Substitutions in a minibinder against an Actinoplanes ketosteroid isomerase-related protein

The starting design is a 94-residue minibinder that lays its β-sheet across two helices of the target, a ketosteroid isomerase-related protein from Actinoplanes. Its last strand pairs with an exposed target strand. Every structure and outcome here comes from a prediction model, not from an assay.

Target: MTDTRELIERFNAAWQRGDLATLSELLDEDVVYCPNAWDGPARTAHGRNAVIAVFAEQIGPTRTEQISHSPTERVGSGVTGQGSAGDSDAEEGGFGEGPVLGDVFASGERAVCEWQWQPAGDGTVLRGVDVYRVRDGRIVAKDVYGKITAPPPR

Starting design: PSKEAYKKIAERVKEILKENGIKVPDEVVEDSVKKISEEGEPIARFKTEDYSLSALKVDDSIYFEIEDSDKRIIIQFDENGEVVMLNVWRILKR

The predicted pose of the binder on its target:
């Protein structure tokens, strides 16, 4: 039996080093990924392929800068995917690194990992939690909750 | 994907690497495709001190994940060998 805490720790390590192949191995065929969205409805992905495609848009090794994103490649053009806390132009400065992942707390087939992220580079700290469900040594759900510090003025 | 789609994928990966100045031997690209297409492996990994390359078969999609000291590339191909997504990042140094 794979320990739930150990599974999520392996997932977090693969995420931080940008290891898409390992992430794919750790996901269940029917995994569900609910990324965080700060400015609109979150886009839920269903199934290993759909989740890996979203991860592929979000994941980068520590200290990266997106330089292009396109199904039809164009010089000098790039768009970072949306999802959890690892997205934004601010990563070039105060965000040269993605979110800081905390300890994993696990019980049975569930786990929680806290995180912090400084997207603006001005000392503003965003924080949240990733909630996981596992089954048979694989992740079946990753649900990201970013803490809203102030509601939008609209 | 068909044998023809995998051959198309291999050629496109080599082309993308060349366009981005990433030095991975053509034979490594060919071997990665062979492993996931002919040898039935869902993942093929190659790593040296100069680069890493992984090929993944996830359902009908093929992914390549390639990195050297300067750049990281992720490519997604559909079952016909057409590029669905191409992400390129520059690795920021300390």

The binder's sheet covers target Leu20 and Ala21 on one helix and Asn49, Ile52, Ala53 and Ala56 on the other. The backbone pairing runs from target Arg63 to Ser70. Each round makes substitutions in the incumbent, the best binder so far.

Round 1. L86A shortens a last-strand residue whose backbone hydrogen-bonds to target Ser70. The resulting binder is predicted to be about as tight as the incumbent, which stays. Alanine keeps the backbone bond, so the leucine side chain probably adds little.

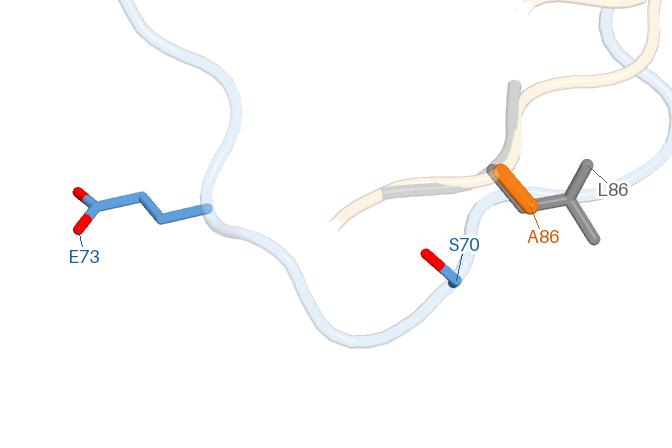
L86A near target Ser70 and Glu73, with the old side chain gray, the new one orange and target residues blue. In every panel, a dashed line is a polar contact in that particular model; the discussion ignores those that don't recur across predictions.

Round 2. Q76W + N87L + W89K replaces a glutamine grazing target Asn49 and Ala53, an asparagine hydrogen-bonded to target Ala56 and His69, and a tryptophan lying over target Thr64 to Gln66. The flag is for a large predicted affinity loss, with no reliable binding pose. Crowding, lost hydrogen bonds and lost aromatic packing could each contribute.

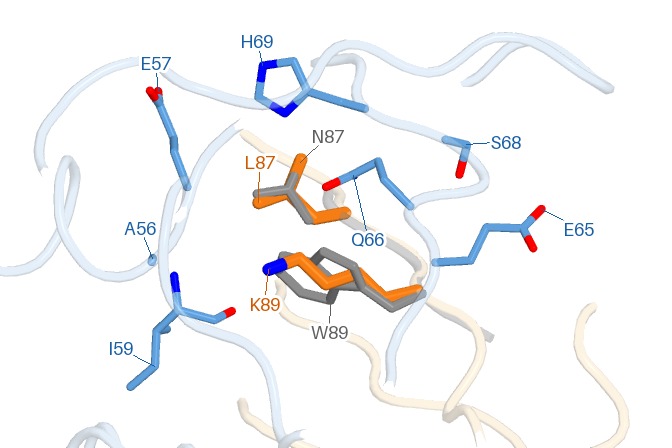
W89K and N87L laid onto the earlier pose, near target Ala56, Glu65, Gln66 and His69.

Round 3. D59M changes a loop aspartate resting against target Asn49. By the model's reckoning, the variant binds more weakly than the incumbent. Methionine still touches Asn49, but binder Tyr63 loses its hydrogen bonds to that residue. A short polar side chain may suit this edge better.

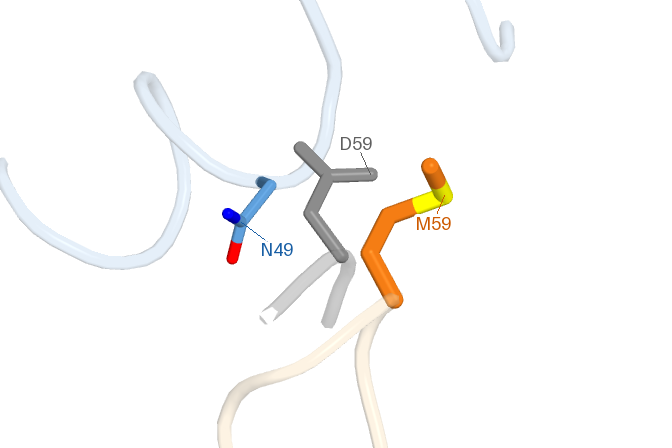
D59M beside target Asn49.

Round 4. Y63W + R72K + L86A alters a third-strand tyrosine on target Asn49, Ile52 and Ala53, a fourth-strand arginine on target Gly18 and Pro61, and the leucine paired with target Ser70. Predicted affinity increases, and this variant becomes the incumbent. Trp63 keeps a hydrogen bond to Asn49 and extends its packing to target Leu20 and Ala56, while Lys72 retains the bond to Gly18's backbone. Fuller coverage of the nonpolar patch is a plausible cause, though the tryptophan is not tested alone.

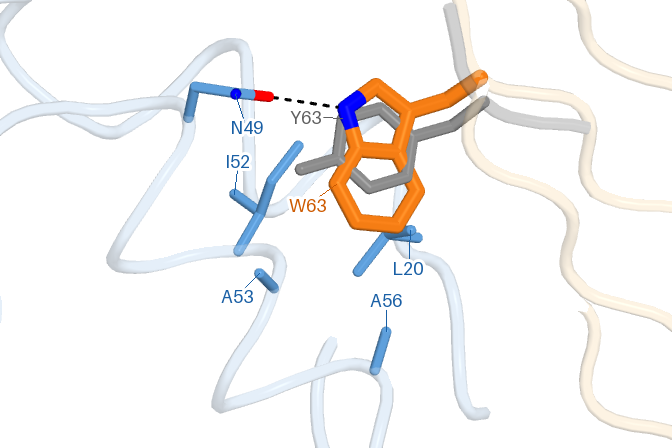
Y63W among target Leu20, Asn49, Ile52, Ala53 and Ala56.

Round 5. I43S + W89Y changes a first-strand isoleucine against target Ala21 and Glu25, and the tryptophan over target Ile59 and Thr64 to Gln66. The resulting binder is predicted to be far looser than the incumbent. Ser43 hardly reaches Glu25, and Tyr89 leaves the target strand for Ala56, Gly60 and Pro61. Lost packing at either site could be responsible.

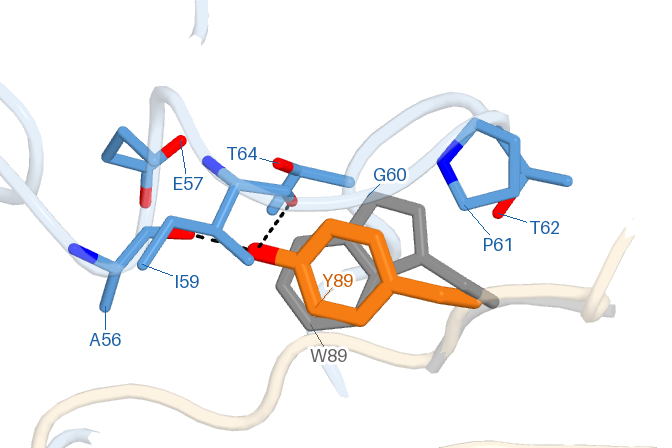
W89Y with the old binder laid onto the new pose, near target Ala56, Gly60, Pro61 and Thr64.

Round 6. S61T + Q76E changes a third-strand serine hydrogen-bonded to target Asn49 and the fourth-strand glutamine skimming target Asn49 and Ala53. The flag is for a large predicted affinity loss, and the model finds no convincing complex. An added methyl or a partly buried charge may fit poorly against this helix.

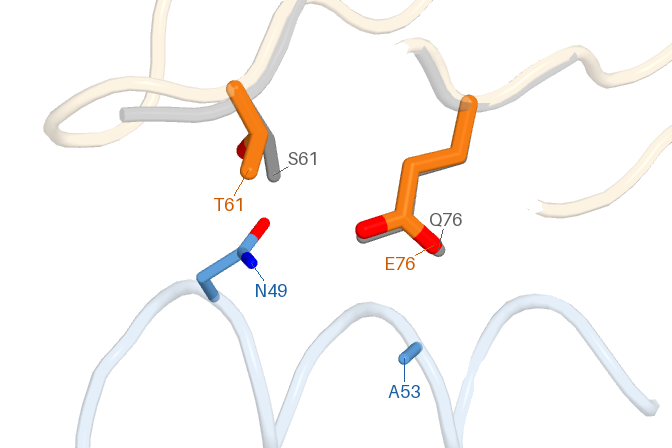
Q76E and S61T laid onto the earlier pose, beside target Asn49 and Ala53.

Round 7. R90K swaps a last-strand arginine that pairs with target Glu65 and leans on target Ile67. The model rates the variant about as good a binder as the incumbent, which stays. Lysine preserves both interactions, which apparently need only the backbone and an aliphatic stem.

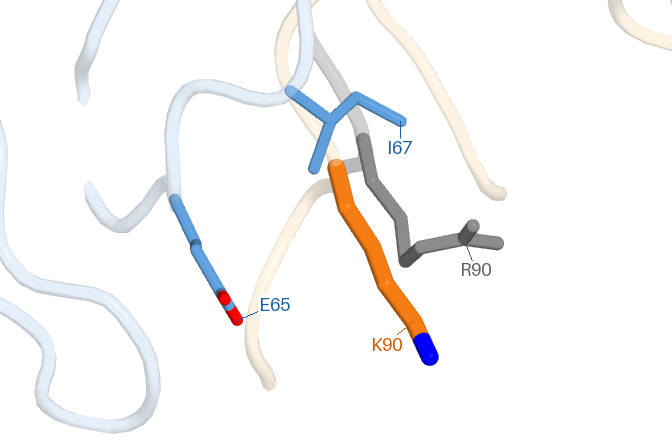
R90K beside target Glu65 and Ile67.

Round 8. E65V + I91F + L92G replaces the binder's Glu65, which sits near target Asp19 and hydrogen-bonds to the backbone of target Leu20 and Ala21. It also changes Ile91, which brushes target Arg63 and Thr64, and Leu92, which pairs with Arg63 and packs alongside it. Predicted affinity decreases. Val65 only packs on Leu20, Phe91 and Gly92 make no lasting contact, and the pairing with target Ser70 disappears. The lost hydrogen bonds may outweigh any relief of charge repulsion.

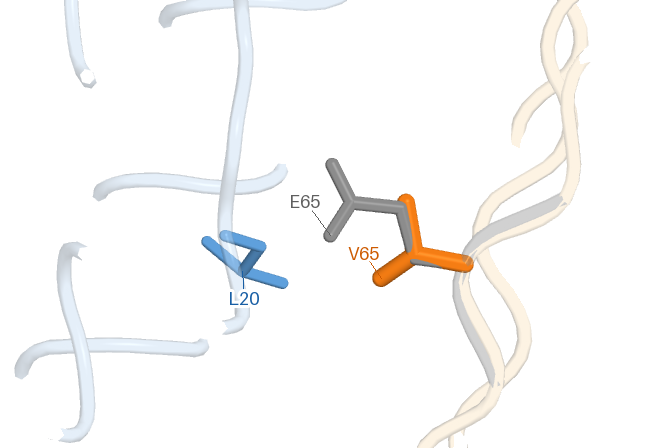
E65V beside target Leu20, with the old binder laid onto the new pose.

Round 9. K72M + V84G removes a lysine bonded to target Gly18 and resting on Pro61, plus a valine at the fringe of target Ser70 and Pro71. The resulting binder is predicted to be looser than the incumbent. Methionine cannot replace the hydrogen bond, and Gly84 makes no stable contact. Glycine may also loosen the binder's last strand.

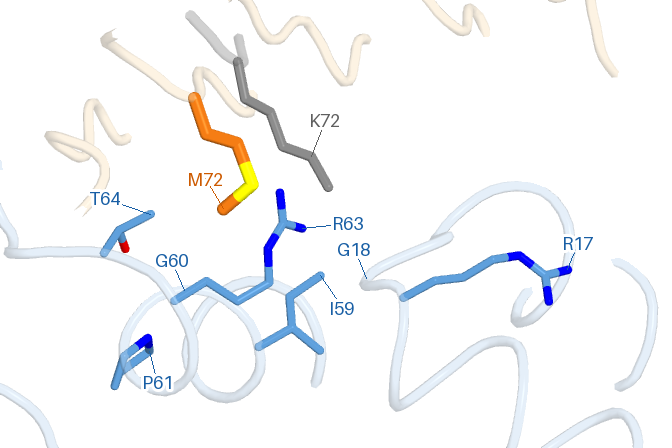
K72M near target Gly18, Gly60, Pro61 and Arg63.

Round 10. E65Q neutralizes the binder glutamate that contacts target Leu20 and Ala21 close to the acidic Asp19. The flag is for a predicted affinity gain, and the variant becomes the incumbent. Gln65 hydrogen-bonds to the backbone of target Gly18 and Leu20, and binder Asn87 gains a bond to target Glu57, although binder Arg45 loses its salt bridge to target Glu25. The amide probably removes repulsion while keeping the hydrogen bonding that valine cannot offer.

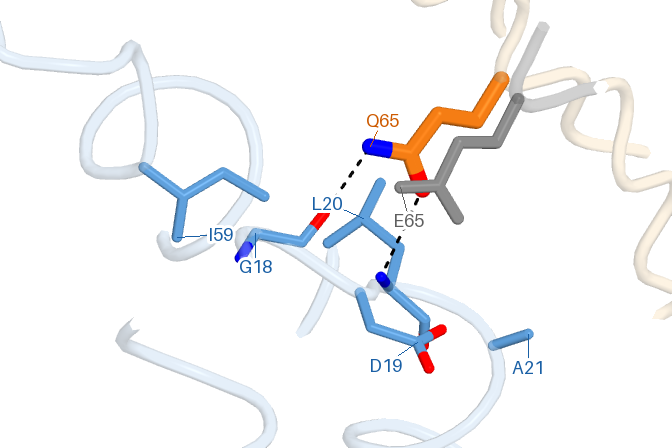
E65Q beside target Gly18, Asp19, Leu20 and Ala21.

Round 11. I43L + V58T + N87K changes the isoleucine on target Ala21 and Glu25, a second-strand valine on target Arg48 and Asn49, and the asparagine bonded to target Glu57 and His69. By the model's reckoning, the variant binds much more weakly. Leu43 keeps its partners and Lys87 bonds to the backbone of target Ala56 and Glu57, but Thr58 loses Arg48. Binder Leu56 also slips off target Leu20 and Ala21, suggesting a poorer seat on the helices.

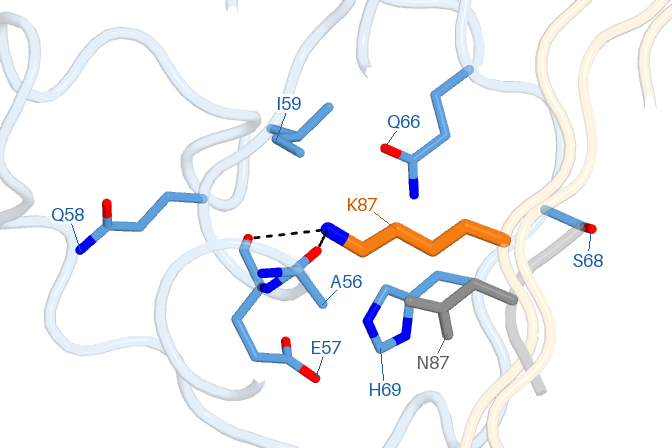
N87K near target Ala56, Glu57 and His69.

Round 12. V58Q + Q65I + K71Y replaces the valine on target Arg48 and Asn49, the glutamine bonded to target Gly18 and Leu20, and a fourth-strand lysine against target Ile67. Predicted affinity falls sharply, and no dependable pose emerges. Isoleucine cannot make the glutamine's hydrogen bonds, but the other two substitutions may matter as much.

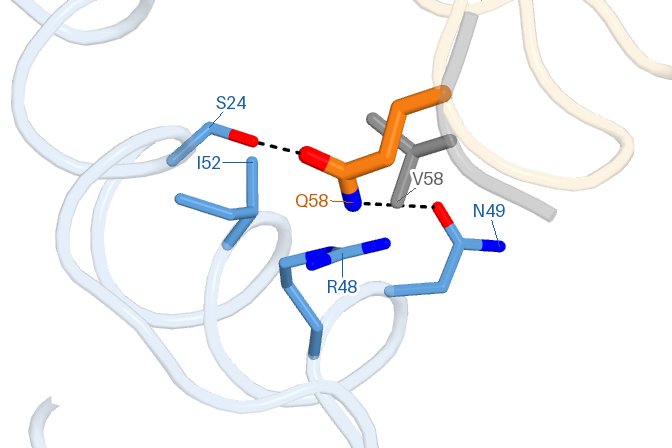
V58Q near target Ser24, Arg48, Asn49 and Ile52.

Round 13. K34R changes a lysine in the binder's second helix that has no regular target contact. The resulting binder is predicted to be about as tight as the incumbent, which stays. Arginine keeps the charge and likewise stays clear of the interface.

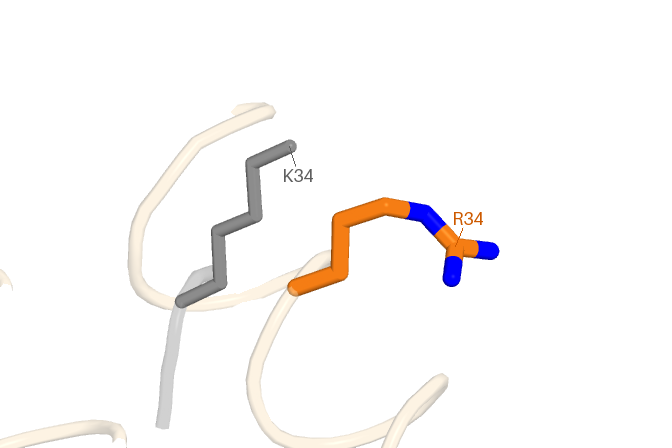
K34R, with no target residue close enough to draw.

Round 14. S61A + M85T replaces the serine bonded to target Asn49 and a last-strand methionine now only grazing target Ala56 and Glu57. The flag is for a predicted affinity gain, and the variant becomes the incumbent. Both new side chains touch the target only lightly, while binder Asp59 gains a hydrogen bond to Asn49's backbone. Smaller residues may let the sheet settle better, though the contacts explain little and neither substitution is isolated.

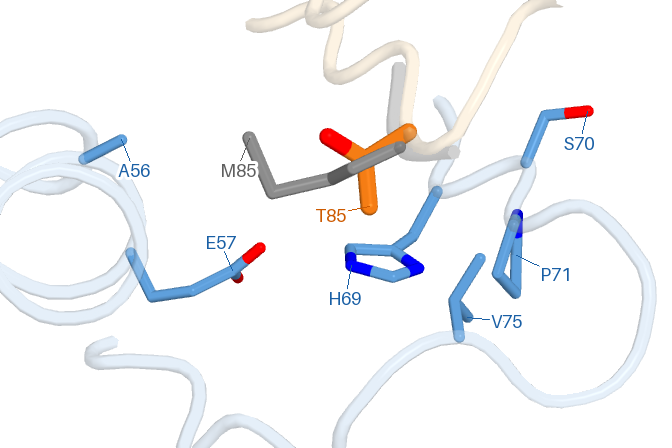
M85T near target Ala56, Glu57, His69 and Ser70.

Round 15. D59V + T85Q + I91V changes the aspartate bonded to target Asn49, a threonine skimming target Ser70, and the isoleucine brushing target Arg63 and Thr64. The model reckons the variant a far weaker binder. Val59 loses Asn49, Gln85 and Val91 remain peripheral, and binder Asn87 loses its bond to target Glu57. Together with D59M, this suggests that position 59 prefers a polar residue.

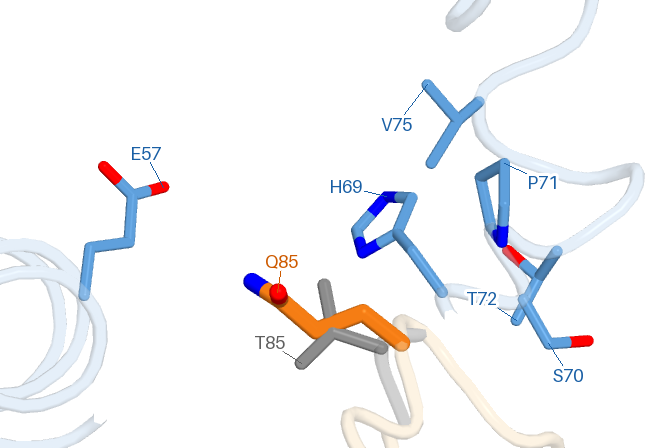
T85Q near target His69, Ser70 and Thr72.

Round 16. I74P replaces a fourth-strand isoleucine packed against target Leu20, Ala56 and Ile59. Predicted affinity drops steeply. Proline keeps only a faint contact with Leu20, and binder Leu56 loses that residue too. Proline probably both empties a hydrophobic contact and distorts the sheet, since it lacks a backbone NH.

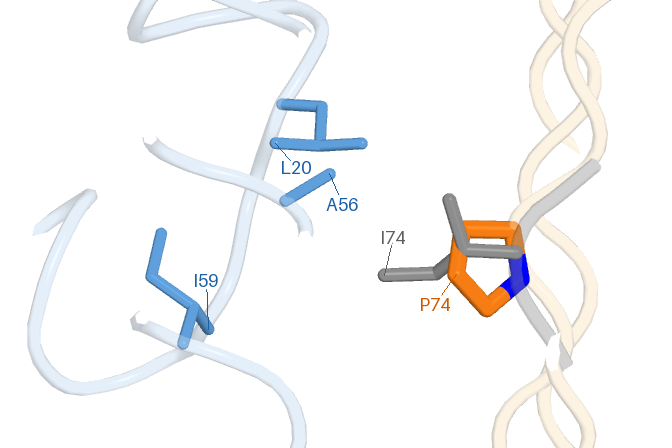
I74P among target Leu20, Ala56 and Ile59.

Round 17. V88I + R94A changes a last-strand valine paired with target Ile67 and Ser68, and the terminal arginine just reaching target Arg63. The resulting binder is predicted to be about as tight as the incumbent, which stays. Ile88 keeps the pairing and the packing on Ile67, and Ala94 remains marginal, so both sites seem tolerant.

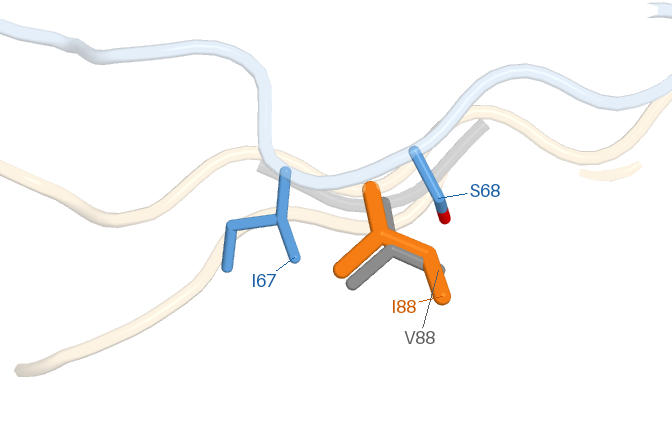
V88I beside target Ile67 and Ser68.

The best design is the round 14 variant, carrying S61A + Y63W + E65Q + R72K + M85T + L86A. It has a confidently modelled interface and is predicted to bind far better than the start.

Final design: PSKEAYKKIAERVKEILKENGIKVPDEVVEDSVKKISEEGEPIARFKTEDYSLSALKVDDAIWFQIEDSDKKIIIQFDENGEVVTANVWRILKR

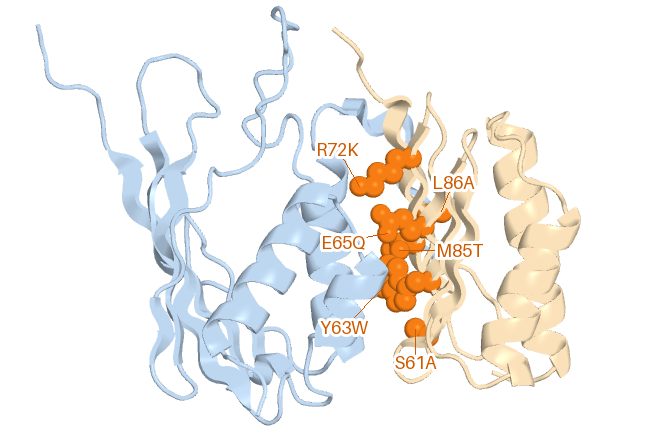
The final complex, with the target pale blue, the binder pale orange and side chains that differ from the start as orange spheres.

The predictions favor a binder that covers the target's helices with nonpolar side chains while pairing with its exposed strand. Binder Ile74, Trp63 and Leu56 cover the patch formed by target Leu20, Ala21, Ile52, Ala53 and Ala56, flanked by binder Ile43 and Val58. Binder positions 86, 88, 90 and 92 supply the backbone pairing, and the first three tolerate the side-chain changes tried. Binder Trp89 lies across the target strand and is best kept, though it is never changed alone.

Around the rim, the predictions favor hydrogen bonding: neutral Gln65 near target Asp19, Asp59 at target Asn49, Lys72 reaching the target backbone, and Asn87 by target Glu57 and His69. Small residues suit binder positions 61 and 85 as a pair. The clearest things to avoid are proline at 74, an acid at 65 and a hydrophobic residue at 59. On evidence from combined substitutions only, the predictions also disfavor nonpolar residues at 65 and 72, polar ones at 43 and 58, glycine at 84 or 92, and bulk or charge at 76.